Nanobody replacements at the helical face of a sigma-70 region 2 protein

The target is an RNA polymerase sigma-70 region 2 domain-containing protein from Puia dinghuensis, possibly just one domain of it. The site is a mostly helical surface with acidic, hydrophobic and neutral polar side chains, and the binder is a nanobody (VHH).

Target sequence: MKNQAPKPKTQQAMKEMDPYAEEQELLLALEKREVKAFLRLFKDYNDDLMIFAYSQLNNQKKAEETVQELFEELWSAGRFKEIKPPIYKFLVGELSRICESKISQ

Starting nanobody: QVQLQESGGGLVQPGGSLRLSCAASGTIVSETLMGWYRQAPGKERELVASISRQGRTTYAESVEGRFTISRDNVKNTLYLQMNSLKPEDTAMYYCRDILTRSWGQGTQVTVSS

Backbone model:
Amino acid sequence: MKNQAPKPKTQQAMKEMDPYAEEQELLLALEKREVKAFLRLFKDYNDDLMIFAYSQLNNQKKAEETVQELFEELWSAGRFKEIKPPIYKFLVGELSRICESKISQ
Amino acid sequence: QVQLQESGGGLVQPGGSLRLSCAASGTIVSETLMGWYRQAPGKERELVASISRQGRTTYAESVEGRFTISRDNVKNTLYLQMNSLKPEDTAMYYCRDILTRSWGQGTQVTVSS
Repeated sequence: MKNQAPKPKTQQAMKEMDPYAEEQELLLALEKREVKAFLRLFKDYNDDLMIFAYSQLNNQKKAEETVQELFEELWSAGRFKEIKPPIYKFLVGELSRICESKISQ
Repeated sequence: QVQLQESGGGLVQPGGSLRLSCAASGTIVSETLMGWYRQAPGKERELVASISRQGRTTYAESVEGRFTISRDNVKNTLYLQMNSLKPEDTAMYYCRDILTRSWGQGTQVTVSS
């Protein structure tokens, strides 16, 4: 790290830091139930998970409910500890299982 | 690692047709959720069409009835047949393996008189 100490530059760098740039940092924050980490997880994955759910269920309402169910289960029960990197593989795997159960009904 | 290479873009008049191709390696197009996305200048990238492992297709409302997504599992290639093209279809078109979040490099489609 360069040895630079001008005070305005230090504050500017902190404002531009992405605390969730690494998956490990995001997962640790999720385990602490940080709302900003959850919003980042939602922002990063919701659209792709919706596309997947709709492709399996062919029903917009069911797809929305299924993706919401996944996020609610992760958040409400502290299930973020169950997420193993890479995050996308875990989320798709969980969503796939839920979708398959709804198709068989 | 997944590699996706699009081709088939170009300049076409309104009402014309183009077929885009996406050659895939490192993934099998019939074993994942594949999609075509597009991005017009100054706009966000949007999903145009998708095809699931089971062959179920989805389409953006703006292209439904005009575009057809398909795949050739022997050639491991994804296609987008675009008919009745409009100037608003002008964009960079990207192939994507949605389940691995992998992108191609894009092919330009320009619809202009």

On the target, the site comprises Asp44, Tyr45, Asp48, Ile51, Phe52, Tyr54, Ser55, Gln56, Tyr88 and Val92 in helices, plus Asn58 in a loop. Numbering runs sequentially along each chain, with no antibody scheme. Nothing here was assayed: all structures and effects on binding are a model's predictions. Every replacement is in the nanobody, and each mutant is compared with the parent, meaning the best design so far.

1. Thr58Met alters a CDR2 threonine that rests against target Tyr54. The replacement is predicted to weaken binding, and the model cannot place the mutant reliably. A long, flexible side chain may fit poorly beside that ring.

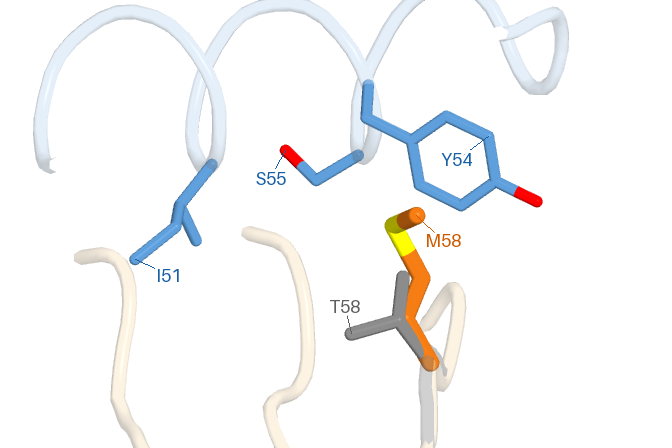
Thr58Met overlaid on the parent's pose, with the old side chain gray, the new one orange, and target Ile51, Tyr54 and Ser55 blue. Throughout, dashed lines are the polar contacts of just the one model drawn; the text follows the consensus of the predictions, so the two can differ.

2. Leu99Lys puts a charge in CDR3, where leucine touches target Phe52 and Val92. By the model, this mutant is less likely to bind. Its contacts are uncertain, but burying an amino group between two hydrophobic residues would probably be costly.

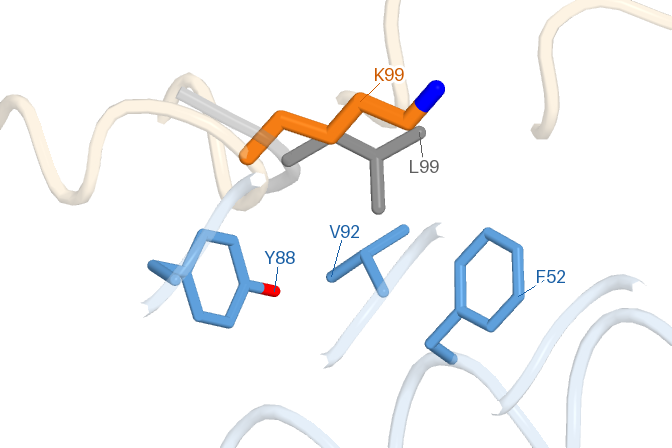
Leu99Lys with target Phe52, Tyr88 and Val92.

3. Arg101Gln replaces a CDR3 arginine that forms a salt bridge with target Asp48, hydrogen-bonds to the Asp44 backbone and lies against Tyr45 and Tyr88. Predicted binding weakens, and no dependable pose emerges. Glutamine is shorter and neutral, so lost reach and charge pairing are likely causes.

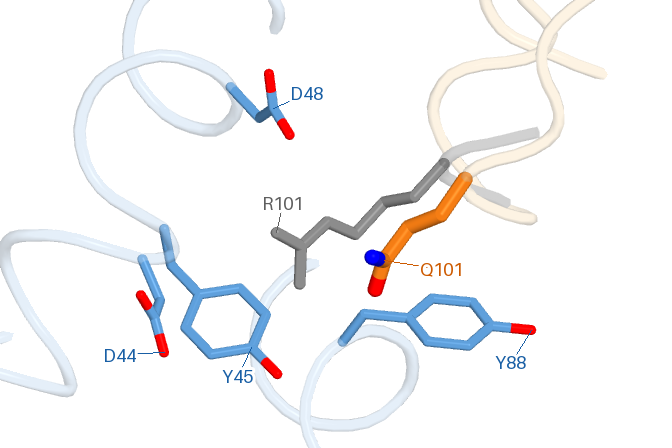
Arg101Gln overlaid on the parent's pose, with target Asp44, Tyr45, Asp48 and Tyr88.

4. Thr58Asp swaps the threonine beside target Tyr54 for a short acidic residue. The model finds this mutant far more likely to bind, and it becomes the parent. Aspartate rests against the same tyrosine, so the contacts do not explain the gain. A compact, strongly polar group may simply suit these surroundings.

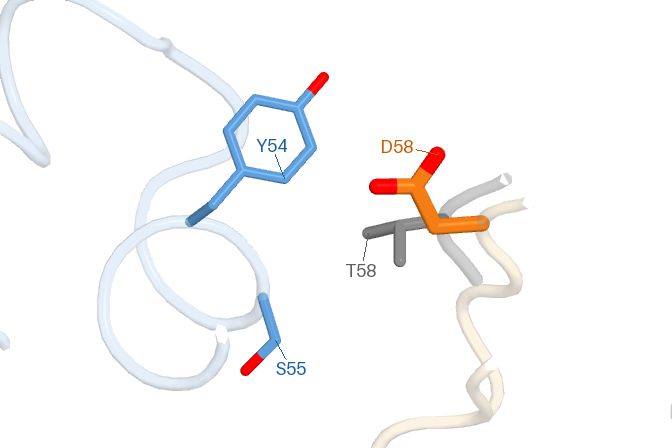
Thr58Asp with target Tyr54 and Ser55.

5. Ser52Leu enlarges a CDR2 serine that only grazes target Ser55. It is predicted to weaken binding greatly. The complex is poorly defined, though a plausible reading is that leucine brings nonpolar bulk to a polar spot.

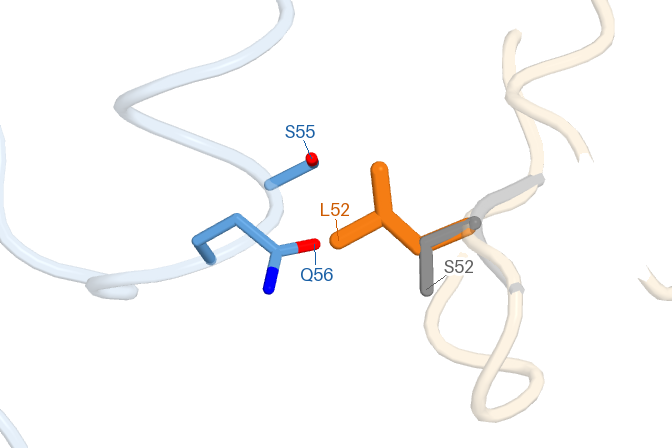
Ser52Leu overlaid on the parent's pose, with target Ser55 and Gln56.

6. Ile98Leu changes a CDR3 residue that makes a backbone hydrogen bond to target Tyr88. The mutant is much less likely to bind, by the model, and has no trustworthy pose. Leucine offers the same backbone atoms, so moving the side-chain branch presumably disturbs local packing or the shape of the loop.

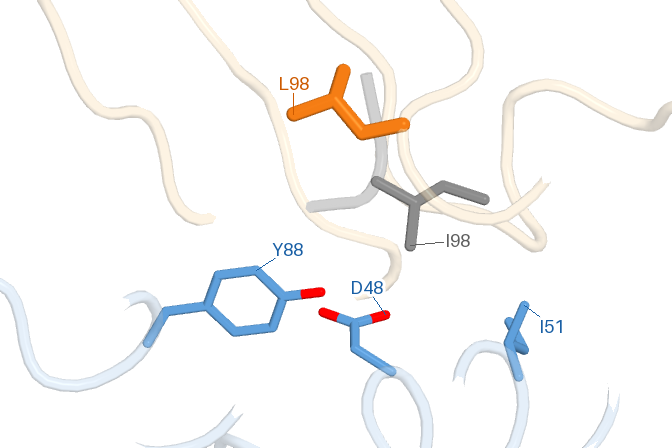
Ile98Leu with target Asp48, Ile51 and Tyr88.

7. Asp58Leu trades the aspartate against target Tyr54 for a similarly shaped hydrocarbon. Predicted binding weakens sharply, leaving the docking uncertain. Together with the methionine result, this suggests that the position prefers something short and polar, despite its aromatic neighbor.

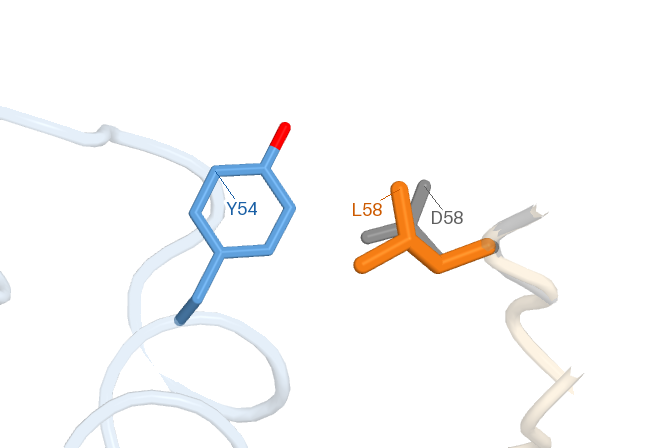
Asp58Leu overlaid on the parent's pose, with target Tyr54.

8. Leu99Lys comes up again, now in the parent carrying Asp58, where the leucine still meets target Phe52 and Val92. Here the model makes binding far less likely and settles on no clear arrangement. The gain in CDR2 apparently cannot offset a charge at this hydrophobic patch.

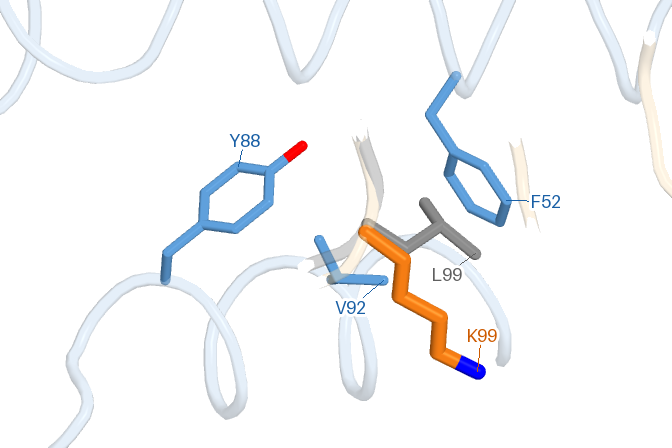
Leu99Lys overlaid on the parent's pose, with target Phe52, Tyr88 and Val92.

9. Leu33Val shortens the CDR1 residue that sits against target Ile51, Phe52 and Ser55. Much weaker binding is predicted, with no reliable contacts to inspect. Valine is still hydrophobic, but it probably cannot reach across the same stretch of helix.

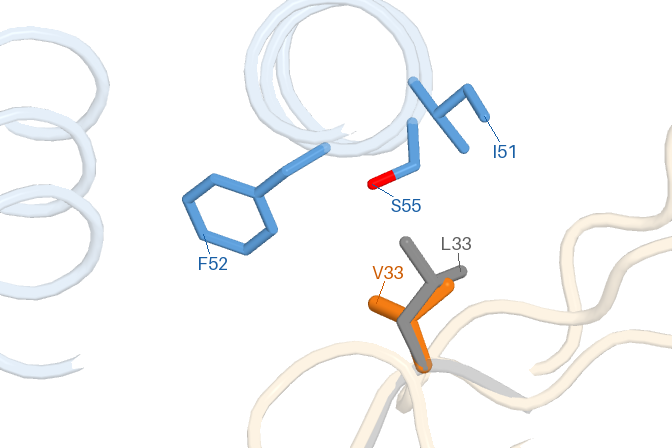
Leu33Val overlaid on the parent's pose, with target Ile51, Phe52 and Ser55.

10. Ile98Tyr places an aromatic ring at the position with the backbone hydrogen bond to target Tyr88. According to the model, binding becomes far less likely, and the pose is unresolved. Like leucine, tyrosine lacks isoleucine's branch next to the backbone, which may help hold CDR3 in shape. Its size could add to the problem.

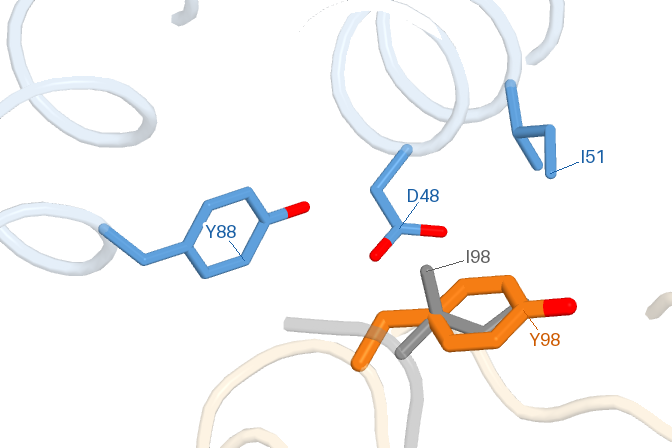
Ile98Tyr overlaid on the parent's pose, with target Asp48, Ile51 and Tyr88.

11. Arg56Lys keeps the positive charge of a CDR2 residue that hydrogen-bonds to the backbone of target Ser55. The replacement is predicted to weaken binding severely, and no convincing complex results. Charge alone seems insufficient here; arginine's longer reach and flat array of hydrogen-bond donors may be what matters.

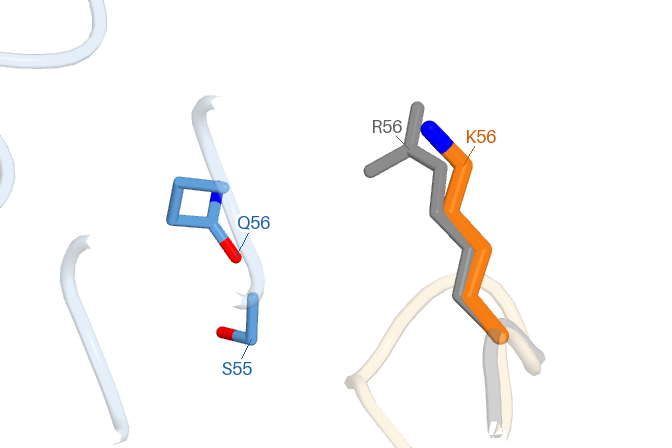
Arg56Lys overlaid on the parent's pose, with target Ser55 and Gln56.

12. Leu33Thr puts a small polar residue where leucine covers target Ile51, Phe52 and Ser55. The model rates this mutant much less likely to bind and cannot dock it with confidence. Threonine is about as short as valine, so lost reach could account for both results, whatever the hydroxyl does.

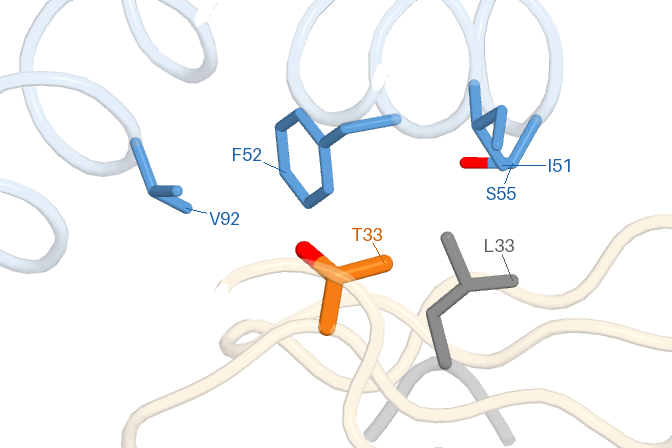
Leu33Thr with target Ile51, Phe52, Ser55 and Val92.

13. Leu99Met exchanges the leucine on target Phe52 and Val92 for an unbranched hydrophobic chain. Binding is predicted to weaken a great deal, and the new contacts are unclear. Since methionine carries no charge, the patch seems to select for leucine's shape as well as its nonpolar character.

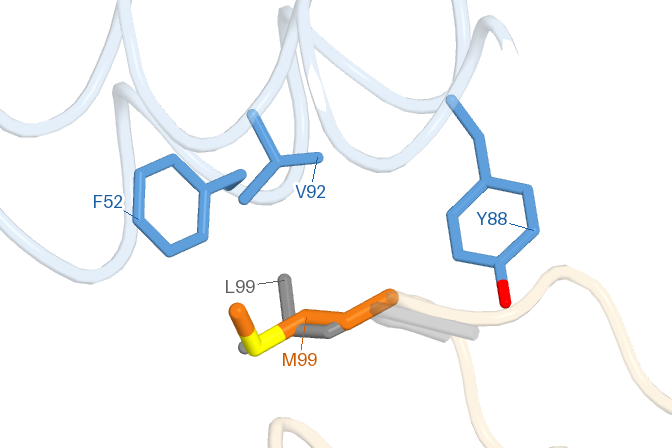
Leu99Met with target Phe52, Tyr88 and Val92.

14. Ser52Ile introduces a branched hydrocarbon where serine brushes target Ser55. This mutant is less likely to bind, by the model. Isoleucine does pack against Ser55, and nanobody Ile98 picks up target Ile51, but nanobody Leu99 loses target Val92. The extra bulk may shift the binder while covering polar groups to which it cannot hydrogen-bond.

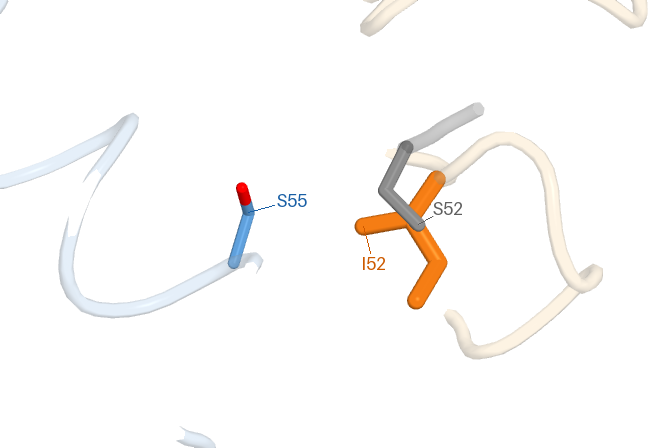
Ser52Ile with target Ser55.

15. Leu99Trp brings the largest side chain to the contact with target Phe52 and Val92. The prediction is for far weaker binding, without a well-defined pose. The indole is probably too bulky, which fits the idea that this spot is particular about shape.

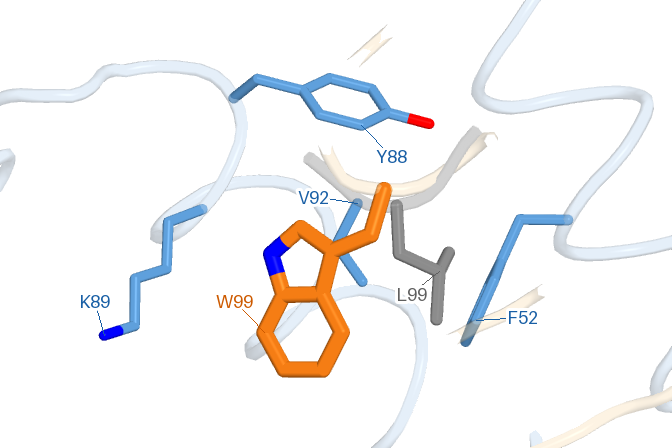
Leu99Trp with target Phe52, Tyr88, Lys89 and Val92.

16. Arg53Lys changes a CDR2 arginine that has only glancing contact with target Phe52, Gln56 and Ser96. It is predicted to strengthen binding and is carried forward alongside Asp58. The lysine makes no consistent target contact, but nanobody Gln54 regains a hydrogen bond to target Gln56 seen in the starting design, and nanobody Ile98 now meets target Ile51. The benefit may be indirect, with the slimmer side chain letting the interface settle.

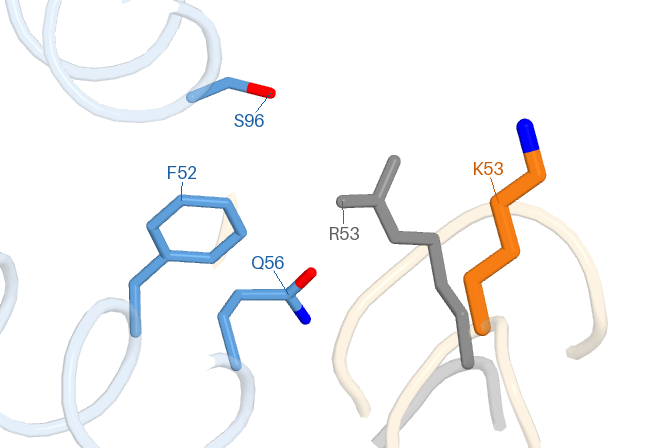
Arg53Lys with target Phe52, Gln56 and Ser96.

17. Arg101Trp substitutes an indole for the arginine that engages target Asp44, Tyr45, Asp48 and Tyr88. By the model, the mutant is far less likely to bind, and its placement is doubtful. Tryptophan could in principle lie against the tyrosines, but like glutamine it cannot form the salt bridge, a likely common cause.

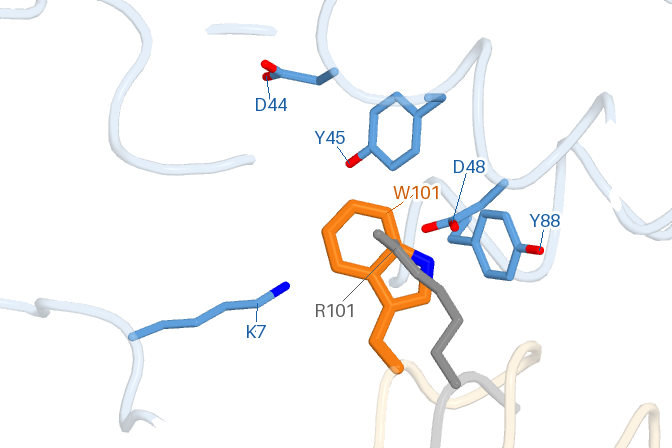
Arg101Trp with target Lys7, Asp44, Tyr45, Asp48 and Tyr88.

18. Ser52Asn puts an amide where the parent's serine lightly touches target Ser55 and Gln56. The model finds binding more likely, and this mutant becomes the parent. Asparagine packs against target Ser55 and hydrogen-bonds to its backbone. It appears to fill the space while satisfying a polar partner, which leucine and isoleucine cannot do, although those were tried before Arg53Lys was in place.

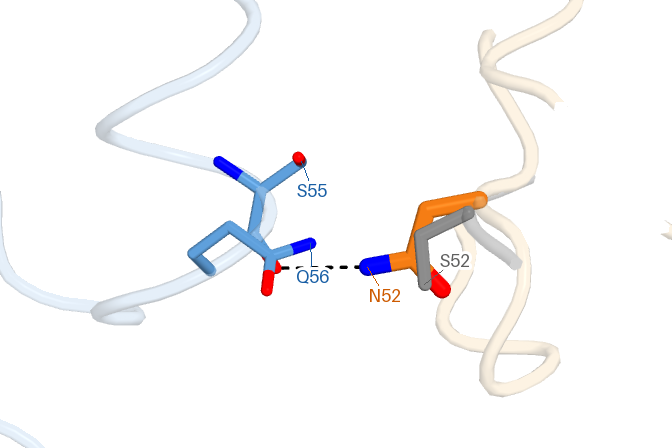
Ser52Asn with target Ser55 and Gln56.

19. Arg96Leu puts a neutral hydrocarbon in place of the CDR3 arginine that, like nanobody Arg101, forms a salt bridge with target Asp48. Binding is predicted to weaken drastically, with no credible pose, so the parent stays. Losing the charge pair is the likely reason, and Arg101 alone does not seem to cover for it.

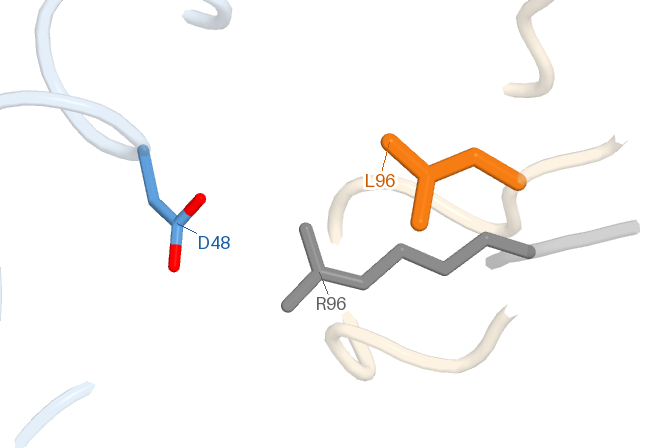
Arg96Leu with target Asp48.

The best design overall carries Ser52Asn, Arg53Lys and Thr58Asp, all in CDR2. By the model it is far more likely to bind than the starting nanobody, and its interface is predicted with confidence.

Final nanobody: QVQLQESGGGLVQPGGSLRLSCAASGTIVSETLMGWYRQAPGKERELVASINKQGRTDYAESVEGRFTISRDNVKNTLYLQMNSLKPEDTAMYYCRDILTRSWGQGTQVTVSS

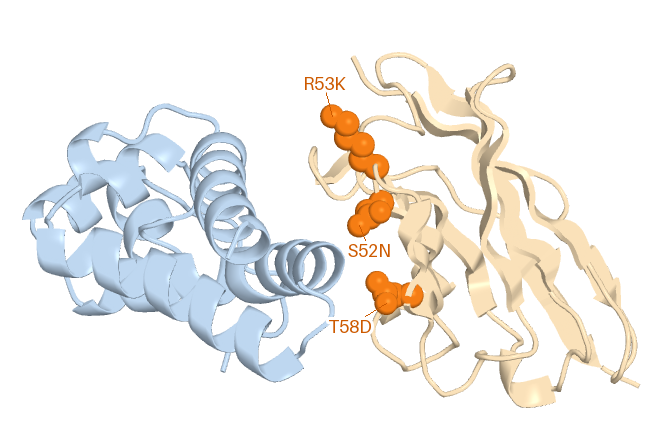
The whole final complex, with the target pale blue, the nanobody pale orange and the side chains that differ from the start as orange spheres.

For the acidic part of this target, the predictions favor arginines at nanobody positions 96 and 101. Both pair with target Asp48, and Arg101 also reaches the backbone of target Asp44 and lies against Tyr45 and Tyr88. Every neutral replacement tried at these two positions weakens predicted binding.

For the hydrophobic part, they favor aliphatic side chains of a particular shape. In the final model, nanobody Leu33 covers target Ile51, Phe52 and Ser55, while Leu99 sits on target Phe52, no longer packing against Val92. Nanobody Ile98 touches target Ile51 and keeps its backbone hydrogen bond to Tyr88. Framework Leu47 also meets target Ile51, but no mutant tests it. The model argues against shortening position 33, against aromatic rings at 98 or 99, and against lysine at 99. Even Ile98Leu and Leu99Met, conservative on paper, carry large predicted costs.

In CDR2, the predictions favor polar side chains. Nanobody Asn52 hydrogen-bonds to the backbone of target Ser55, Gln54 (also never varied) to target Gln56, and Arg56, in the final model, to target Asn58. Lysine is a poor stand-in for that arginine, yet it is preferred to arginine at position 53, where there is little direct contact to lose. At nanobody position 58, aspartate is the favored partner for target Tyr54, for reasons the contacts leave open. What the predictions say to avoid in this loop is hydrophobic bulk at positions 52 and 58, where short polar side chains do best.